# Mutations along the interface of a minibinder with an SseB N-terminal domain protein

Target, an SseB protein N-terminal domain-containing protein from Bacteroidota (possibly one domain of it): MAPQEGGKASQTKEPYLGDLSKTGVLFELTQVAPEQRDAAWVDAFLGNIAQASFRCGEPQIITGPDGFPYFQLFLPEPNKSFQCYVIDQMKDDFLLDAGYGVVINPSPTHADWVLTYGDILNYHLNKTFYTDTETPFSKKVMDETIAENEQIMIGQPSEAILPLQTRKVIKEFLELNGVKQPKVLLMVREQAGGQGTTQDIVFNITPKDFSDEETYRGVMQTIGWFLPRHYSFVGMNEQGVGEGFMEL

Starting minibinder, 63 residues: MAKLNKDDDEGVIERFRALDEEDRKRGGELWDEMLEVMQELLEAGEKVTPVTVMRRLDKRRRR

Here is the predicted structure of the unmutated complex.
């Protein structure tokens, strides 16, 4: 009966209650003291949070200590009615459109887990919050200077790499931080000797766009909050590239 | 896909990565670390924004 009147989460469908078994596992996991939460705990926790049932906090959205917005999720209280929130549904309904991260069981001094926007995006694209396998984005480059025998190809990232809704939230963030007309391209480097390819997302952002180099680095690092953790990205001058950049 | 002429692209490209893959385990620690950074900024009289927090986090991790 108690629909989410006036709430920010727009749900016009029948409520989805989430997976009660996975919710039960989370109750057990959160009884483990933080200092005892090892890799097995992490694997179990991450394997259950996308489909578990949560209640929201009041307010639903907070500014985190990093200045980014987070939807607050808590484990349900037994024997109390609540509106259910399930991360797998929320990402489609509003998280990725609105530019939100998620924080689980926050208190003034602690949270059980934080998911950046990029972590949620990775789940959306790859059905895991973190990609541990090597990809063209995560392959380490021995020398950041381009070698004479490397070919560089420029194109546009597909929606499977960077969805349109993500471009919108990154654009809005960059505009608030002084970047006029943010643009993007995909740079692919083919290394000689069949060593494979590397990829970088390229933004039209350079140190000269800011008052100092530390601010430039800070802004570039904040872009990472929006991206899957294995993605690599760079800033380049638009004039040095010529054609290839497209508005975000 | 258009090709970029190597001779026109001579600069050193600083590569960034969305948080280190080791941060997977730190998802349970990151919030608490950010709370510490926020407090440090407030005590120093600095604004708490994504940019200032990321600069301070980067500095901590490079030590």
């Amino acid at each position: 009966m108690a629909p989410q009147e006036g709430g920010k989460a727009s749900q016009t469908k029948e409520p989805y209650l989430g997976d009660l078994s996975k919710t039960g596992v989370l109750f057990e996991l959160t009884q483990v003291a933080p200092e005892q939460r090892d890799a097995a705990w992490v694997d179990a926790f991450l394997g259950n949070i996308a489909q578990a049932s949560f209640r929201c906090g009041e307010p639903q959205i907070i500014t985190g200590p990093d200045g980014f917005p987070y939807f607050q999720l808590f484990l349900p209280e037994p024997n109390k009615s609540f509106q259910c929130y399930v991360i797998d549904q929320m990402k489609d309904d509003f998280l990725l459109d609105a530019g939100y991260g998620v924080v689980i069981n926050p208190s003034p001094t602690h949270a059980d887990w934080v998911l950046t926007y990029g972590d949620i995006l990775n789940y959306h694209l790859n059905k895991t919050f973190y990609t541990d396998t090597e990809t063209p984005f995560s392959k380490k480059v021995m020398d950041e200077t381009i070698a004479e025998n490397e070919q560089i190809m420029i194109g546009q990232p597909s929606e499977a790499i960077l969805p349109l809704q993500t471009r919108k939230v990154i654009k809005e963030f960059l505009e608030l931080n002084g970047v006029k007309q943010p643009k993007v391209l995909l740079m692919v480097r083919e290394q000689a000797g069949g060593q494979g390819t590397t990829q970088d997302i390229v933004f039209n952002i350079t140190p000269k766009d800011f008052s100092d180099e530390e601010t430039y680095r800070g802004v570039m690092q904040t872009i990472g909050w929006f991206l899957p953790r294995h993605y690599s990205f760079v800033g380049m001058n638009e004039q040095g590239v010529g054609e290839g950049f497209m508005e975000l | 896909m258009a090709k970029l002429n190597k001779d026109d692209d001579e600069g050193v490209i600083e590569r960034f990565r969305a948080l280190d893959e080791e941060d997977r385990k730190r998802g349970g620690e990151l919030w608490d670390e950010m709370l510490e950074v926020m407090q440090e900024l407030l005590e120093a009289g600095e604004k708490v924004t994504p940019v200032t927090v990321m600069r301070r986090l980067d500095k901590r991790r490079r030590r």

The binder meets the target through a long N-terminal loop and two helices. The loop pairs its backbone with target I152, I154 and F233, then passes target R229 and Y130. The first helix sets W31 among target I62, P65, Y70 and V114, while the second lies against target D66 to F68 and the helix bearing R217, Q221 and T222.

All structures and binding changes here are computed by a model, not measured. Each step mutates the best design so far, and mutations always refer to the binder.

## The long loop and the second helix

Step 1, K25Y, is predicted to be strongly deleterious and is dropped. Binder K25 only grazes target W113 in the starting design, and the variant cannot be placed reliably on the target. So slight a contact does not explain the size of the loss.

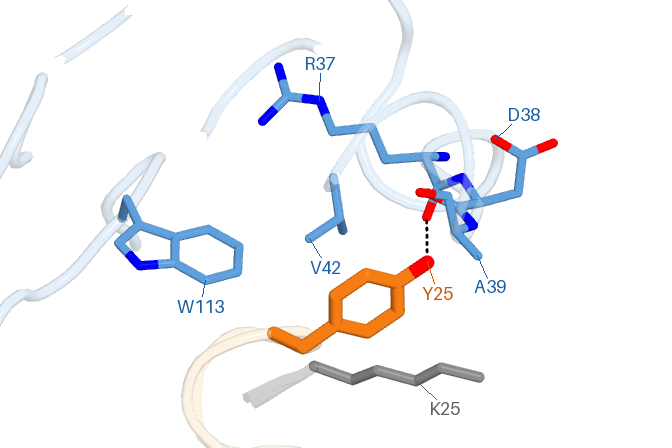
K25Y near target D38, V42 and W113, with the old side chain in gray, the new one in orange and target residues in blue. Here and below, any dashes link polar atoms that lie close in one sampled model; some don't hold up in repeat predictions, and the text doesn't count them.

In step 2, A18P+D58E comes out ahead in the prediction and becomes the best design so far. Binder A18 rests against target G224 and R229; proline keeps both and adds L227 and F233. At binder position 58, glutamate retains the salt bridge to target R217 but gives up the contacts with Q221. Elsewhere, binder G11 and I13 gain backbone hydrogen bonds to target I146 and E144. The proline ring may fill a shallow nonpolar hollow while stiffening the loop, although this step does not separate the two mutations.

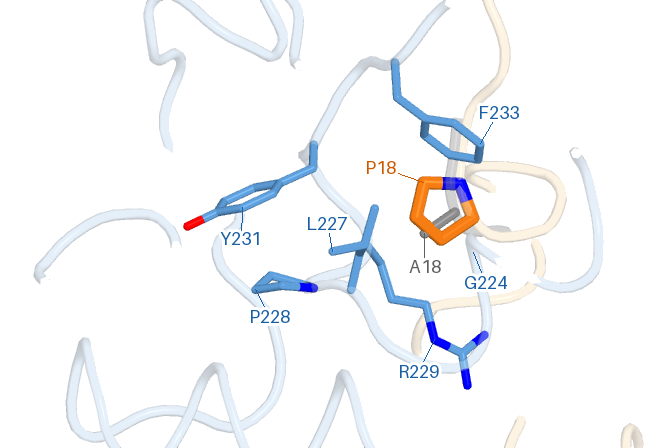
A18P with target G224, L227, R229 and F233.

Step 3 tests K6G+R17V, which is predicted to be neutral and is not retained. Glycine loses the contact of binder K6 with target E148. Valine lies against target S232, whereas binder R17 hydrogen-bonds to the backbone of target F137 and H230. Backbone pairing also shifts along target D143 to I146, so the lost contacts may be either minor or compensated.

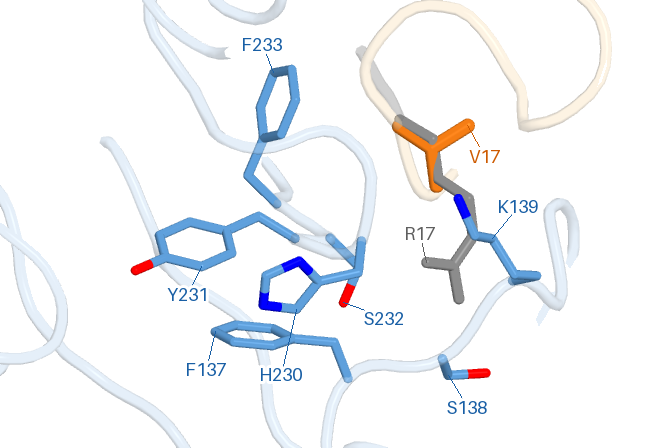
R17V with target F137, H230 and S232.

D23Q+P50K, in step 4, gives a much poorer predicted binder and is discarded. Binder D23 only brushes target R229, but binder P50 nestles among target G67, F68, F173 and T222. No dependable bound arrangement emerges for the variant. A long, charged lysine plausibly suits this aromatic patch poorly, though D23Q may share the blame.

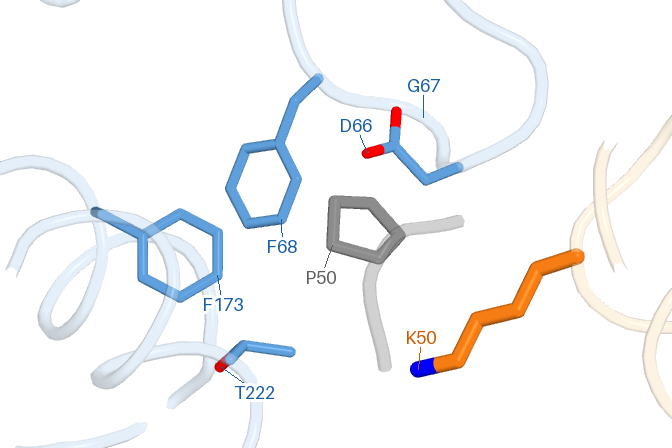
P50K near target G67, F68, F173 and T222, with the variant superimposed on the earlier design's pose.

## The N-terminus, the helices and the stretch along target F233

With K3Y+D32Y, step 5 falls far behind in the prediction and is set aside. Binder K3 has no stable partner, and tyrosine there merely skims target G240. Binder D32 hydrogen-bonds to target H110, whereas Y32 makes only a glancing contact with target T109. Binder G27 and L30 also lose their hold on target V114. This suggests that a bulky ring at position 32 unseats the start of the first helix, but neither mutation is tested alone.

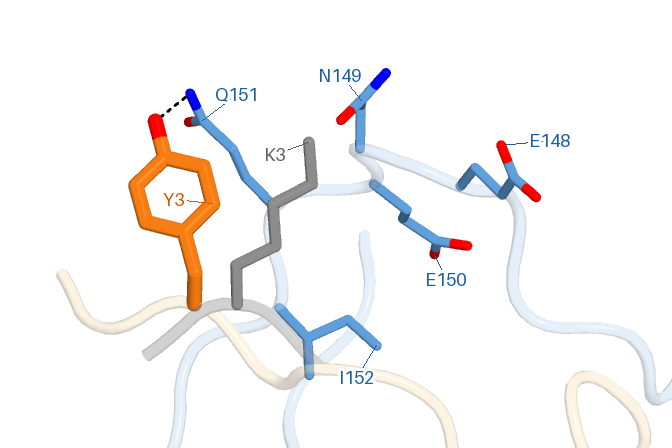
K3Y beside target residues E148 to I152.

Step 6, F16Y, is predicted to be harmless but no improvement, so phenylalanine stays. Either ring lies against target M220, Q221 and F233, and the backbone hydrogen bond to F233 persists. Tyrosine exchanges contact with target Y216 for R217, while binder E58 loses its salt bridge to that arginine. The site appears to accommodate the added hydroxyl.

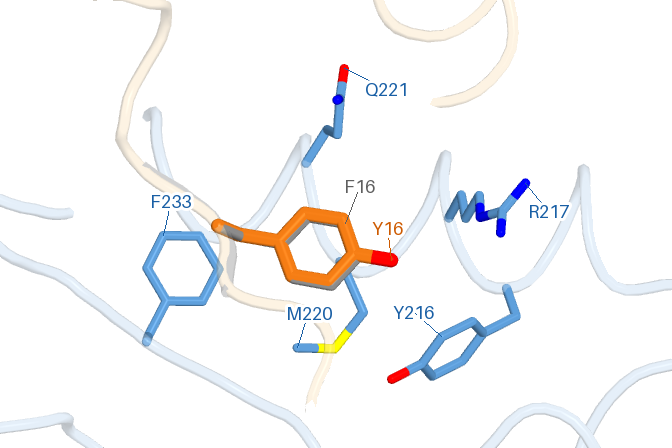
F16Y among target Y216, R217, M220, Q221 and F233.

In step 7, R15N+V53L is predicted to be very harmful and is rejected. Binder R15 lies along target V141 and V234, forms a salt bridge with D200 and hydrogen-bonds to S232; binder V53 touches target D66. The variant has no trustworthy modelled pose. Asparagine lacks both the reach and the charge of arginine, making it the likelier cause, although crowding by the larger leucine cannot be excluded.

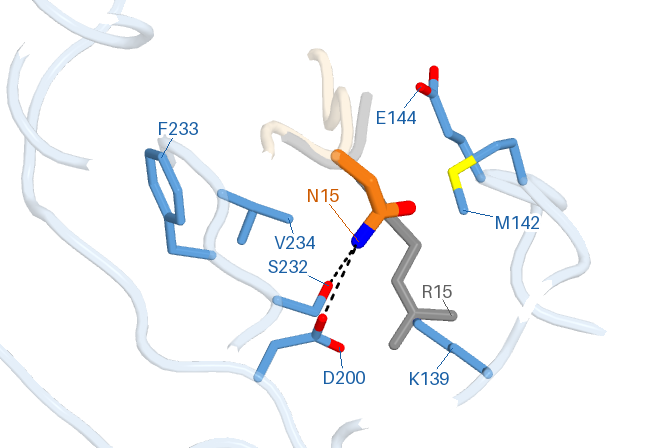
R15N with target E144, D200, S232 and V234.

Step 8 introduces P18E, a poorer predicted binder, and proline is kept. Of the proline's partners, target G224, L227, R229 and F233, glutamate retains only a faint contact with R229 and forms no salt bridge with it. Close nonpolar packing seems to matter more here than a complementary charge.

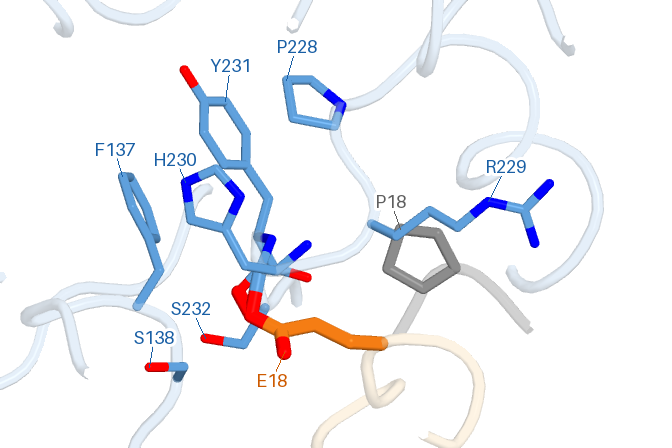
P18E near target P228, R229 and H230.

M1W+R17M comes out level in the prediction at step 9 and is not carried forward. Tryptophan extends the N-terminal contact from target M153 to Q151 and I152. Methionine trades the hydrogen bonds of binder R17 for packing against target K139, K140, H230 and S232. Together with step 3, this suggests that position 17 accepts quite different side chains.

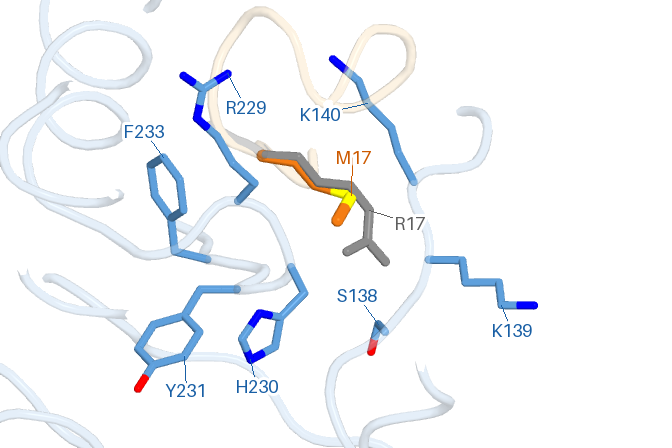
R17M with target K139, K140 and H230.

Step 10, L4K, is predicted to be neutral, leaving the best design so far unchanged. Binder L4 sits against target I152 and V241, while lysine finds no lasting partner, and binder M1 releases target M153. The hydrophobic contacts of the extreme N-terminus therefore appear to contribute little.

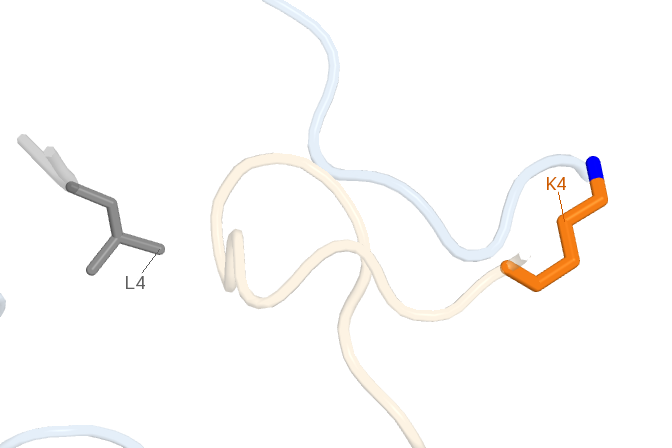
L4K with the old binder superimposed on the new pose and no target residue close enough to be drawn.

## The loop around target R229 and its flanking sites

In step 11, E21S is predicted to be beneficial, and the variant becomes the best design so far. Binder E21 has no persistent target contact, and serine only just reaches target R229. The clearer changes lie nearby: the backbone of binder L19 gains a hydrogen bond to target R229, and binder F16 and R17 gain contact with target R217 and S232, respectively. Binder R24 loses a salt bridge to target D132, and binder W31 a contact with target H110. The benefit is probably indirect, with the small side chain letting the loop settle around R229.

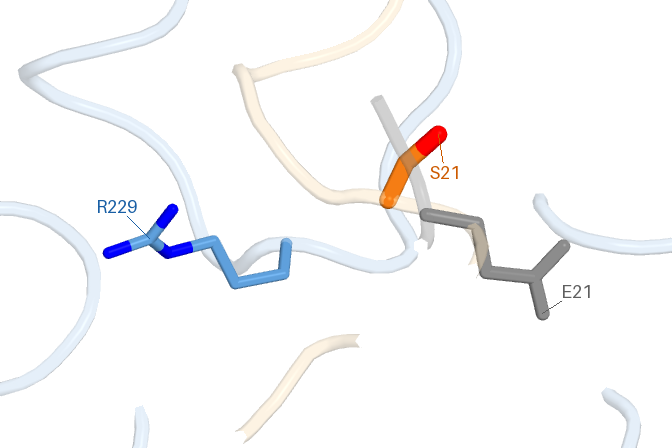
E21S beside target R229.

Step 12, G28L, comes out behind in the prediction and is dropped. Glycine lies lightly along target H110 to W113, whereas leucine presses against W113. Binder R24 shifts, regaining target D132 but losing H230 and its hydrogen bond to the T131 backbone, and binder F16 loses target R217. A side chain at this close approach may displace the loop, at a cost that the new contacts do not repay.

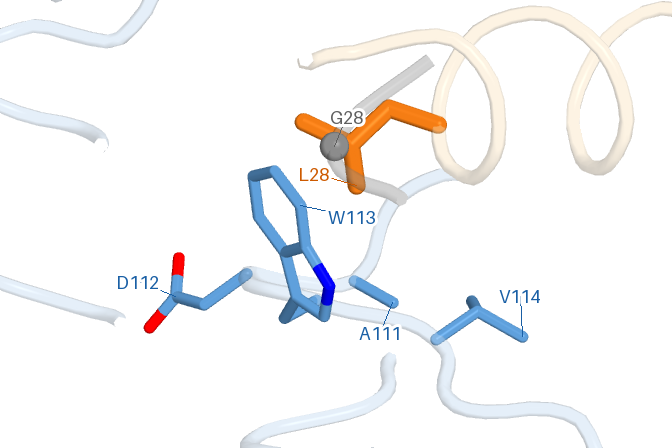
G28L with target A111, D112, W113 and V114.

F16I, in step 13, is predicted to be harmful and is not kept. Isoleucine preserves the backbone hydrogen bond to target F233 and the packing with M220 and F233, but no longer reaches Y216, R217 or Q221. The neighbouring binder residues R17 and P18 also lose contacts. Since tyrosine is tolerated, the site seems to favor a broad aromatic ring over a shorter, branched side chain.

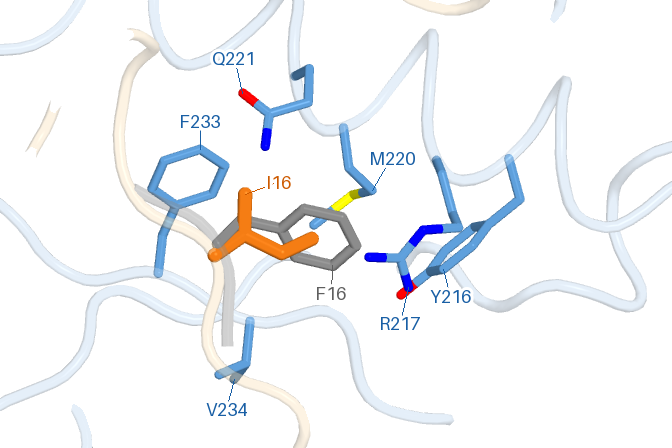
F16I among target Y216, R217, M220, Q221 and F233.

Step 14 combines L4F+V12I and is predicted to be neutral, so neither mutation is adopted. Phenylalanine keeps the leucine's contacts with target I152 and V241 and adds I146, I154 and M236. Binder position 12 stays at the fringe of target E144 and T145 with either side chain. Thus neither enlarging the hydrophobic contact at position 4 nor removing it, as in step 10, appreciably changes predicted binding.

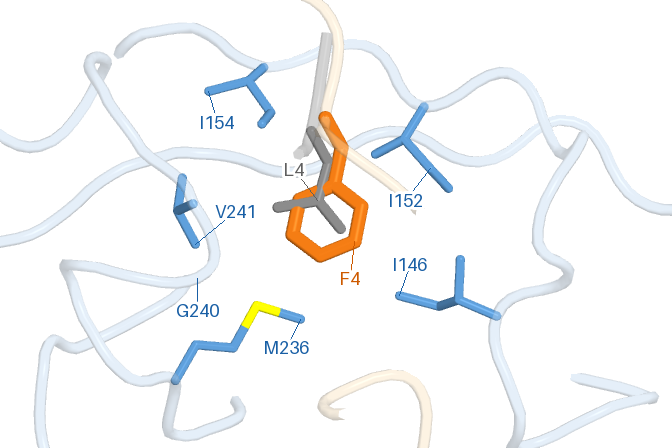
L4F with target I146, I152, I154, M236 and V241.

In step 15, D20V+S21K yields a far poorer predicted binder and is discarded. Beforehand, binder D20 forms a salt bridge with target R229, and binder S21 lies just within reach of the same arginine. The model cannot settle on a pose for the variant. Removing an acid and adding a base beside R229 could turn attraction into repulsion, but the share of each mutation is unknown.

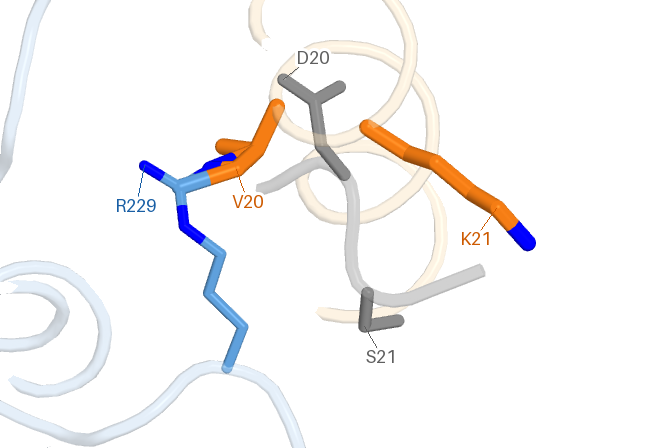
D20V+S21K beside target R229.

Step 16, P18I, is predicted to be strongly deleterious, and proline again stays. Isoleucine retains target G224 but loses the packing with L227, R229 and F233. Hydrogen bonds from binder R17, L19 and R24 to target H230, R229 and T131, respectively, also disappear. Hydrophobicity alone is apparently insufficient: across alanine, proline, glutamate and isoleucine, the results suggest a need for a compact residue that preserves the path of the loop.

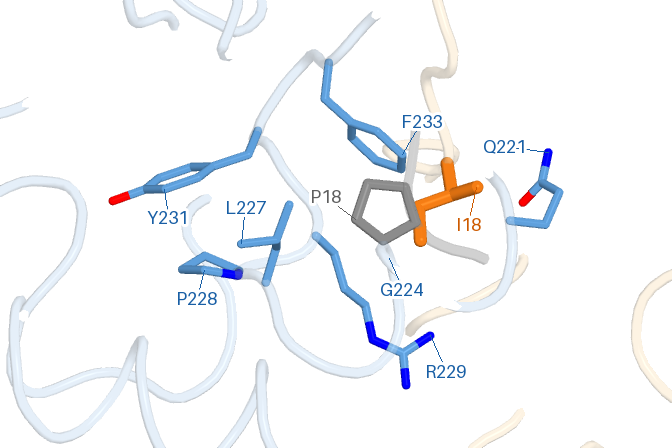
P18I with target G224, L227, R229 and F233.

## The whole interface

The best design overall comes from step 11 and carries A18P+E21S+D58E. It is a far better predicted binder than the starting design, and its interface is modelled with confidence.

Final sequence: MAKLNKDDDEGVIERFRPLDSEDRKRGGELWDEMLEVMQELLEAGEKVTPVTVMRRLEKRRRR

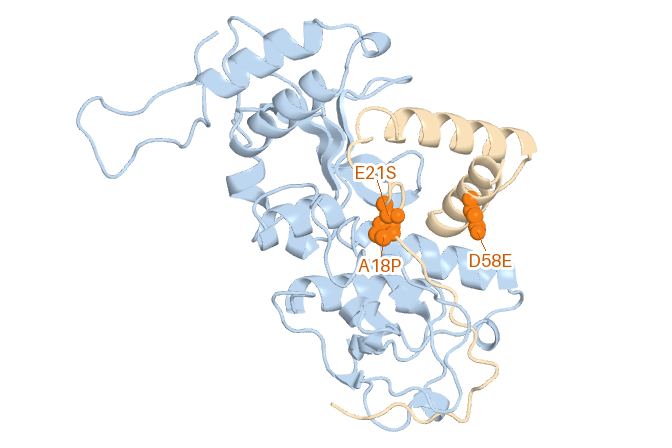
The final complex, with the target in pale blue, the binder in pale orange and the side chains of A18P+E21S+D58E as orange spheres.

The predictions favor a closely fitted central loop, with an aromatic ring at binder position 16 against target M220, Q221 and F233, and a compact proline at 18 beside target G224 and L227. Serine is preferred to glutamate at 21, and glycine to leucine at 28. Lysine is preferred to tyrosine at 25, perhaps because it can form salt bridges with target D43 and D132, as it does in the final complex.

Paired mutations argue, less directly, for keeping binder R15 for target D200, binder D20 for target R229, binder D32 for target H110, and binder P50 for target F68 and F173. Binder W31 occupies an extensive nonpolar site but is never varied. Binder E58, which finally contacts target Q221 rather than R217, is never introduced alone.

Binder positions 1, 4 and 17 tolerate the substitutions tried without predicted gain. The predictions disfavor larger side chains at 18 and 28 and loss of the ring at 16. More tentatively, they also disfavor removing the charged partners of target D200 and R229, and placing lysine at position 21 or 50.